# Side-chain replacements in a minibinder against hydrogenase maturation protease

The target was hydrogenase maturation protease, with the sequence: MQTLVLGIGNTLLSDEGIGIHVLNYLQTQQISQKTVNLVDGGTLSFSLAPLIEEAEQLIVIDAAQLHAPIGTIRYFINEEMETFLNKRQSSAHEVSLIDLLTVASLTDRLPKRRALVTVQPKKLDWGTTPSPELASAIPQIAALVIQLIEAWSISETAPAD

The starting design was a 77-residue minibinder, with the sequence: QYEKLDLDEVAAAALRGLAGKGIPMRPNRTVSPAEYRDLANAFVVVLKERGVPGSEYKKVFRQGTRKLGITLDPRDQ

Every structure and every effect on binding described here came from computation rather than experiment.

## Lysines facing the target's aspartates

The first step was K58Y, in helix 3 of the binder. K58 lay against target L106 and formed a salt bridge with target D108. Following K58Y, the target was predicted to be bound less well than by the parent, meaning the best design so far, here the starting sequence. The variant could not be placed on the target with confidence, so its contacts were unknown. Tyrosine can cover a leucine but has no positive charge to offer an aspartate, which made loss of the salt bridge a likely cause. K58 was kept.

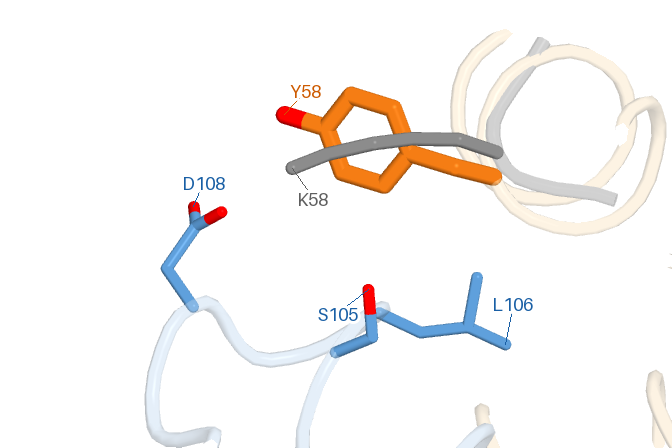
K58Y is overlaid on the parent's pose, with the old side chain in gray, the new one in orange, and target S105, L106 and D108 in blue. Dashes in these pictures mark polar contacts in a single prediction; the text follows the consensus of the predictions, so the two can differ.

Step 2 made the replacement K48Y in binder helix 2. K48 reached into a target loop, where it hydrogen-bonded to S90 and to the backbone of S91 and E94 and touched A92. It also rested against target D99 and formed a salt bridge with it. The variant's predicted affinity for the target was lower than the parent's. No reliable model of the complex emerged. A lysine ammonium group can donate hydrogen bonds in several directions while balancing a carboxylate, and a neutral, rigid phenol probably could not do the same work. The replacement was dropped.

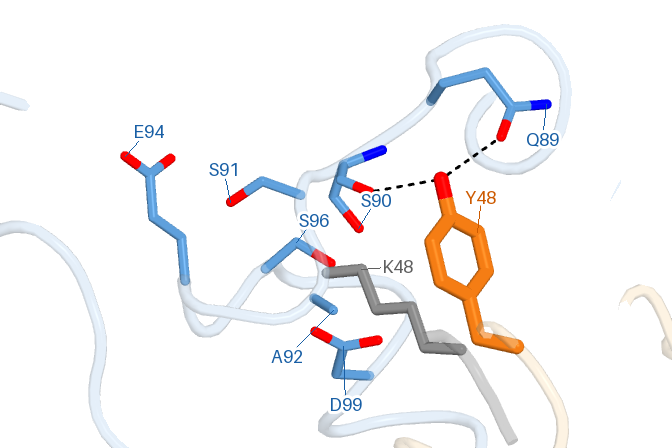
K48Y is shown with target S90, S91, A92, E94 and D99.

## Helix 3 along the target helix

Step 3 introduced G54Y in binder helix 3. The glycine, having no side chain, made no lasting contact with the target. The computed effect of G54Y on binding was a large shift upward. Y54 lay against I98 and T102 on a target helix and hydrogen-bonded to target D99. Tyrosine seemed to suit this mixed surface because its ring could cover nonpolar atoms while its hydroxyl served a polar partner. The G54Y variant became the parent.

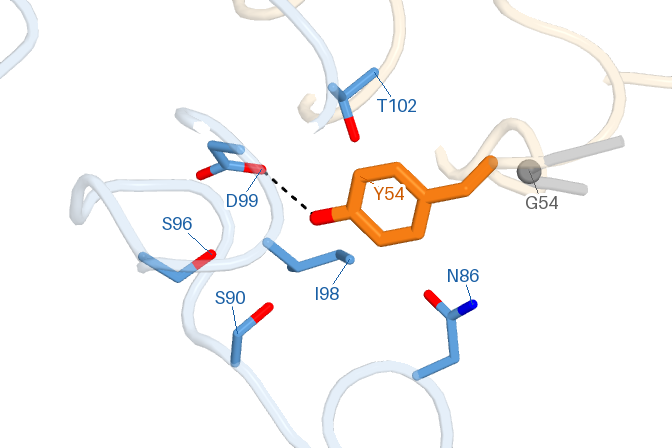
G54Y is shown with target I98, D99, T102 and their neighbors.

Step 4 was F61T, farther along binder helix 3, where the phenylalanine rested on target L106. With F61T introduced, the modelled affinity fell sharply. The variant's position on the target was uncertain. Threonine is short, polar and branched at the beta carbon, so it probably failed to cover the leucine as the ring had, and it may also have weakened the helix. F61 stayed.

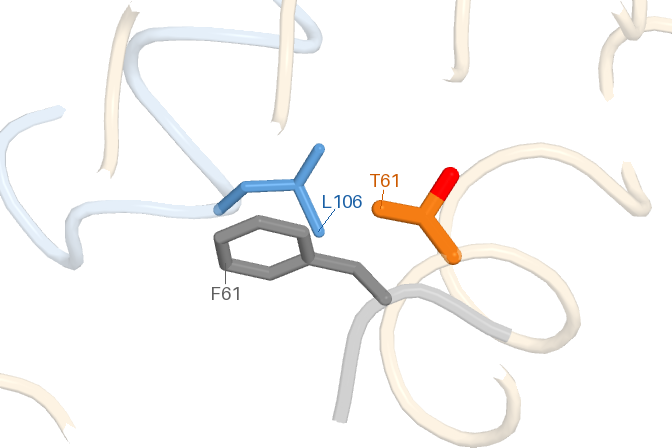
F61T is shown with target L106.

## Charged and polar contacts across helices 2 and 3

Step 5 made the replacement R37F in binder helix 2. R37 ran across target A49, P50 and E53 and formed a salt bridge with the glutamate. The binder with R37F was expected to bind far less avidly than the parent. It had no dependable bound structure to inspect. Arginine combines a flexible hydrocarbon stem with a charged tip, whereas phenylalanine supplies only nonpolar bulk, which presumably left target E53 without its partner. The parent was unchanged.

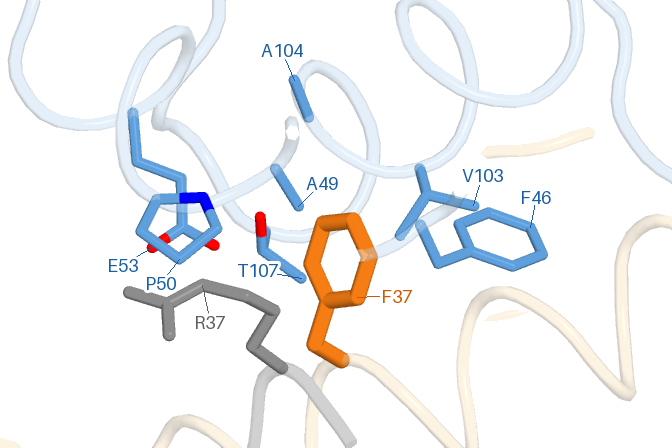
R37F is shown among target residues including A49, P50, E53 and V103.

Step 6 returned to binder position 48 with K48M. In this parent the lysine hydrogen-bonded to the backbone of target S91 and E94, touched A92 and D99, and paired its charge with D99. Following K48M, the target was predicted to be bound much more weakly than by the parent. The complex could not be modelled with confidence. Methionine resembles lysine in length and flexibility but is uncharged and donates no side-chain hydrogen bonds, so the result suggested that shape alone was insufficient here. The lysine was retained.

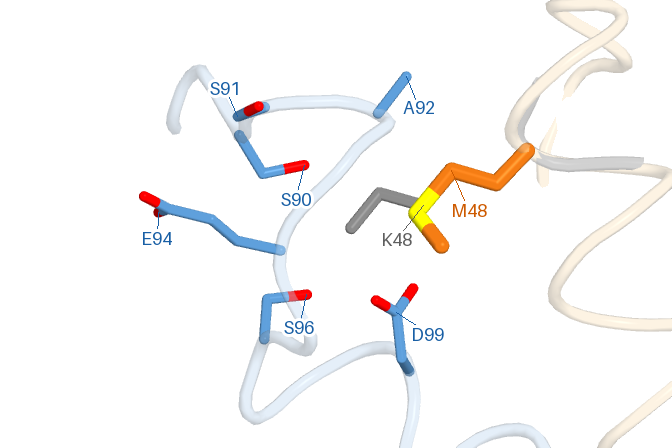
K48M is overlaid on the parent's pose beside target S90, S91, A92, E94 and D99.

Step 7 was Y54N in binder helix 3. The tyrosine covered target I98 and T102 and hydrogen-bonded to D99. For this variant, predicted affinity was lower than for the parent. N54 touched target N86 and made a hydrogen bond to T102, but it reached neither I98 nor D99. A small polar group apparently could not make up for the reach and broad surface of the ring, even with a hydrogen bond of its own. Y54 remained.

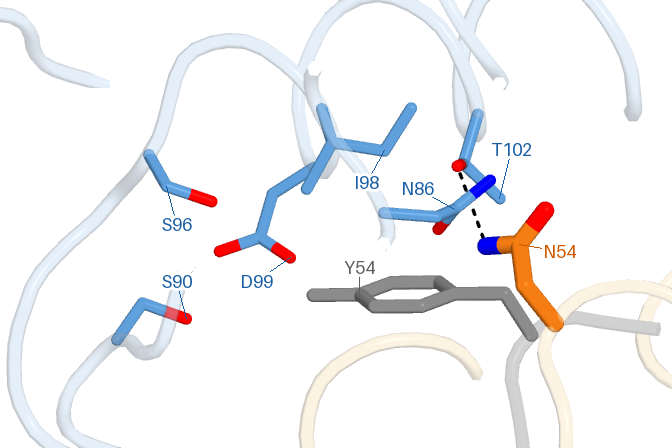
Y54N is shown with target N86, I98, D99 and T102.

Step 8 tested R37Y in binder helix 2, replacing the arginine that lay over target A49 and P50 and paired with E53. The predicted direction of binding was steeply downward. Again no trustworthy placement was obtained. Tyrosine adds a hydroxyl to the ring tried in step 5, but a neutral hydrogen-bond donor on a stiff side chain seemed a poor substitute for a flexible cation. R37 was kept.

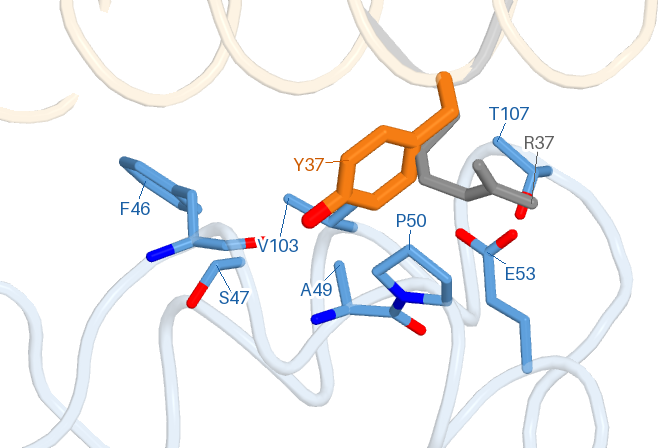
R37Y is overlaid on the parent's pose near target A49, P50 and E53.

Step 9 introduced K48N, at the helix 2 lysine that engaged the backbone of target S91 and E94 along with A92 and D99. With K48N in place, the computed affinity dropped a long way. N48 made no persistent contact with the target. Nearby, binder V44 lost its contact with target D99, and binder V45 lost its contact with target F46. Asparagine was probably too short to reach the loop, and the wider losses suggested that lysine held this part of the helix against the target. Aromatic, aliphatic and amide replacements had all done worse here, and all lacked the charged tip. The parent kept K48.

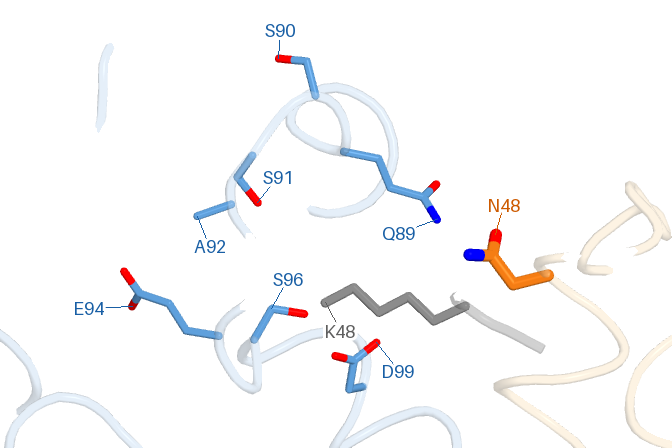
K48N is shown with target S90, S91, A92, E94 and D99.

## The middle of helix 2 and the adjoining face of helix 3

Step 10 was V44E, one turn from K48 on binder helix 2. The valine nestled against target D99, T102 and V103. The binder carrying V44E was expected to hold the target far less tightly than the parent. Its binding geometry was unresolved. Glutamate would have brought a negative charge into a partly nonpolar site beside target D99, so both charge repulsion and the cost of stripping water from a carboxylate were plausible causes. The replacement was discarded.

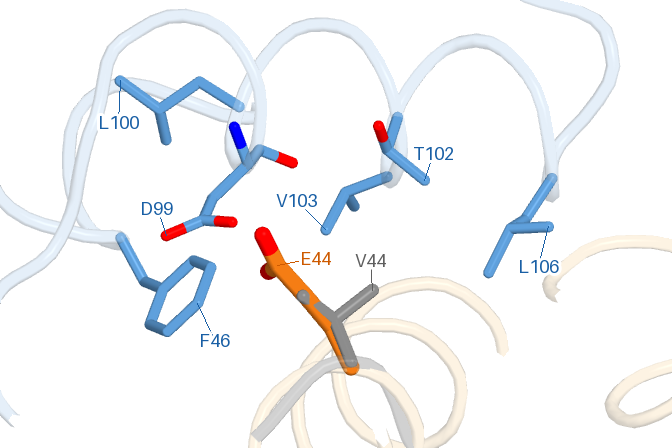
V44E is overlaid on the parent's pose among target residues including D99, T102 and V103.

Step 11 made the replacement K58N in binder helix 3, where the lysine leaned on target L106 and formed a salt bridge with D108. Following K58N, the target was predicted to be bound less well than by the parent. N58 only grazed L106, and the salt bridge was gone. Since both a large neutral residue and a small one had fallen short, the position appeared to benefit from the combined reach and charge of lysine, which was retained.

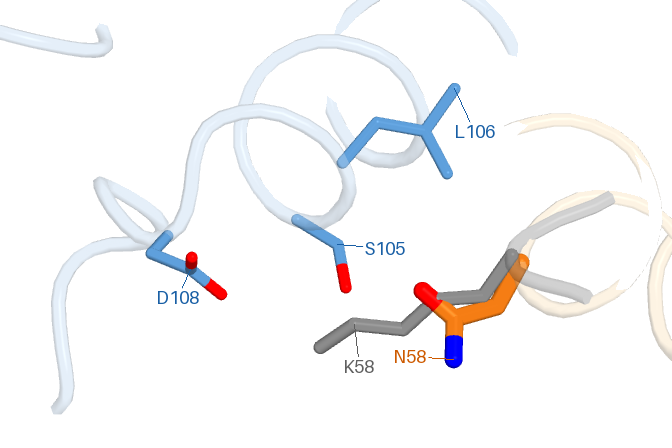
K58N is shown with target S105, L106 and D108.

Step 12 was N41A in binder helix 2. The asparagine sat against target F46 and V103. The variant's predicted affinity was much higher than the parent's. A41 still touched F46 but no longer reached V103, so added contacts did not explain the gain. One possibility was that a polar amide had been costly to bury between hydrophobic residues. Alanine also favors a helix more than asparagine does. N41A was carried forward alongside G54Y in the new parent.

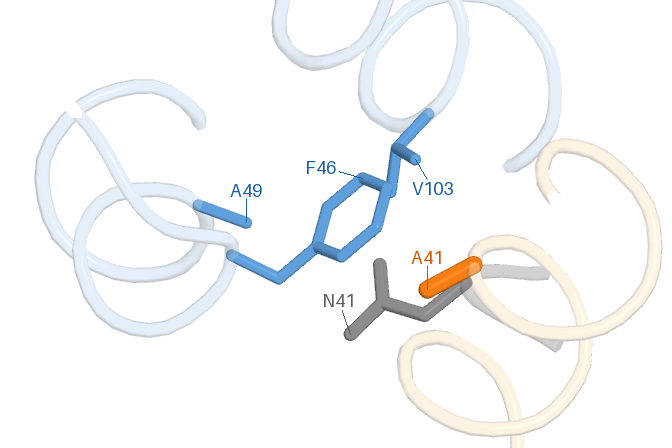
N41A is shown with target F46, A49 and V103.

## The early turns of helix 2 and the supporting scaffold

Step 13 applied R37Y to this new parent, in which binder R37 still contacted target A49, P50 and E53 and formed its salt bridge. The computed change in binding was strongly downward. This time the contacts could be read: Y37 lay against target A49, E53 and V103, while the P50 contact and the salt bridge had disappeared. The added contact with V103 apparently did not repay those losses, which supported a role for the charge. R37 stayed.

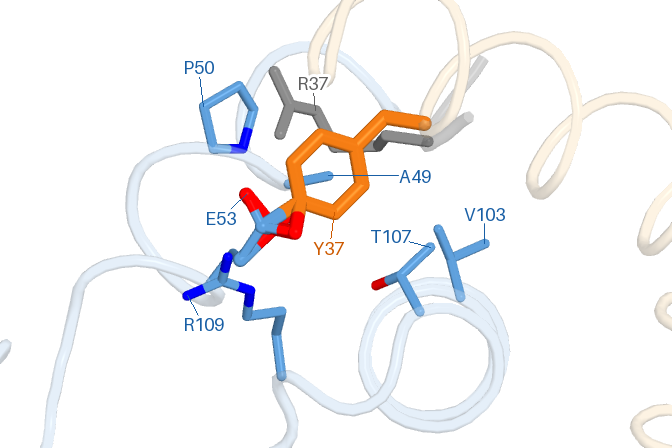
R37Y is shown with target A49, P50, E53 and V103.

Step 14 introduced P33R, one turn earlier in binder helix 2. The proline had no consistent contact with the target. With P33R introduced, the modelled affinity rose. R33 hydrogen-bonded to the backbone of target T107 and lay against target R109, although this brought like charges close together. Arginine side chains can stack on one another, particularly where water screens their charges, and the new contacts seemed to outweigh any repulsion. P33R was kept, making the parent P33R+N41A+G54Y.

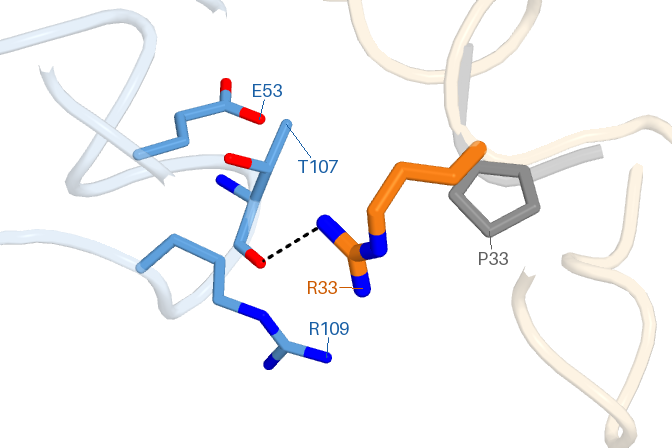
P33R is shown with target E53, T107 and R109.

Step 15 was L15E in binder helix 1, where the leucine made no sustained contact with the target. The binder with L15E was expected to bind less avidly than the parent. E15 made no such contact either, so the interface offered no explanation. The leucine may have helped to support the binder's own fold in a way that a charged residue could not. L15 was retained.

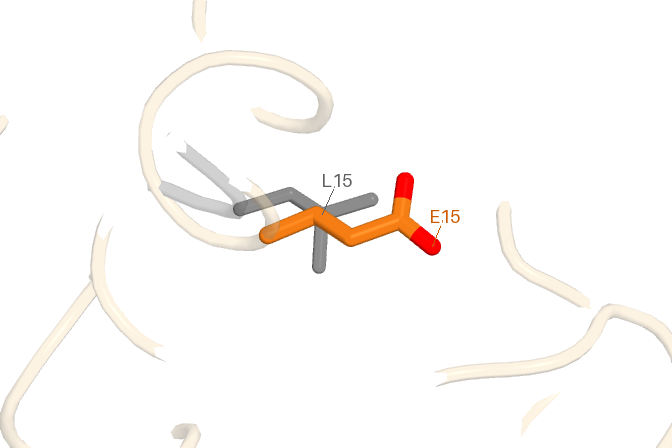
L15E is shown on the binder, with no target residue near enough to be drawn.

Step 16 tested R37Y with R33 now present a turn away. Binder R37 still stretched over target A49 and P50 to pair with E53. Following R37Y, the target was predicted to be bound far less well than by the parent. Y37 again touched target A49, E53 and V103 without a salt bridge. The neighboring arginine evidently did not take over the role of R37, and the large penalty in each background pointed to a local need for a flexible, positive side chain. The parent stood.

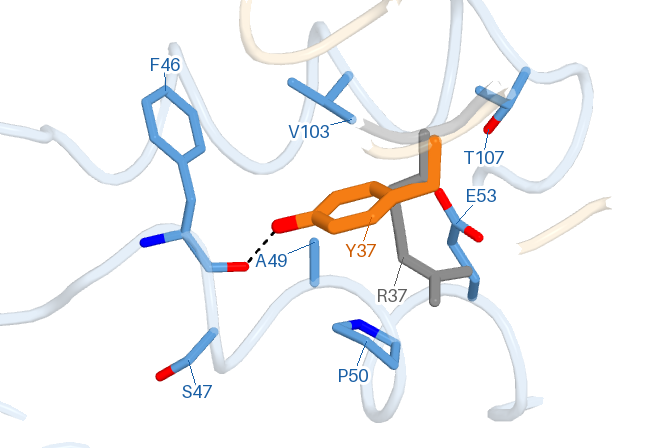
R37Y is shown with target A49, P50, E53, V103 and T107.

Step 17 made the replacement A40I in binder helix 2, where the alanine's methyl group met target L106. This variant's predicted affinity was much lower than the parent's. I40 itself touched more of the target, reaching V103 and T107 as well as L106. However, binder Y36 lost contact with target T107, and binder V44 with target T102 and V103. The larger, branched side chain probably acted as a wedge, gaining contacts locally while holding its neighbors away. A40 was kept.

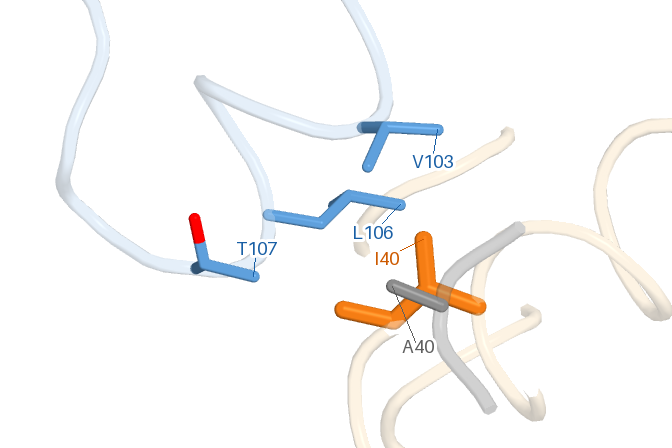
A40I is shown with target V103, L106 and T107.

## The interface as a whole

The best design in the series was P33R+N41A+G54Y. It was predicted to bind far better than the starting design, and its interface was modelled with confidence.

Its sequence was: QYEKLDLDEVAAAALRGLAGKGIPMRPNRTVSRAEYRDLAAAFVVVLKERGVPYSEYKKVFRQGTRKLGITLDPRDQ

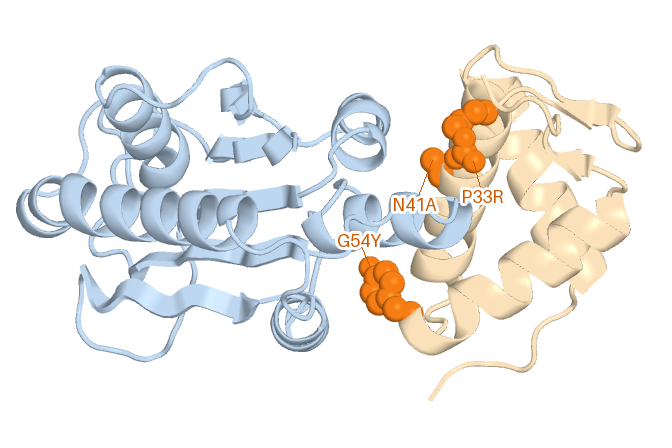
The whole final complex is shown with the target in pale blue, the binder in pale orange, and the side chains changed by P33R+N41A+G54Y as orange spheres.

The predictions favored a close, nonpolar fit between binder helices 2 and 3 and the target surface formed by F46 and the helix containing I98 to T107. On helix 2 this meant small side chains: alanine at 40 and 41 and valine at 44. On helix 3 it meant aromatic ones, with tyrosine at 54 meeting target I98, D99 and T102, and phenylalanine at 61 covering target L106.

Around that center, the predictions favored long, positive side chains on the binder. R37 paired with target E53, K48 with target D99 and the backbone of the adjacent loop, and K58 with target D108, while R33 reached the backbone of target T107. Binder Y36, V45, Y57 and R62 also contacted the target, but they were never varied, so their preferences remained untested.

The changes to avoid, by the same predictions, were neutral residues at binder positions 37, 48 and 58, small polar residues at 41, 54 and 61, added bulk at 40, and glutamate at 44 or, away from the interface, at 15. Overall, the models favored a binder that sat snugly against the target's hydrophobic patch and offered a positive partner to the acidic residues around it.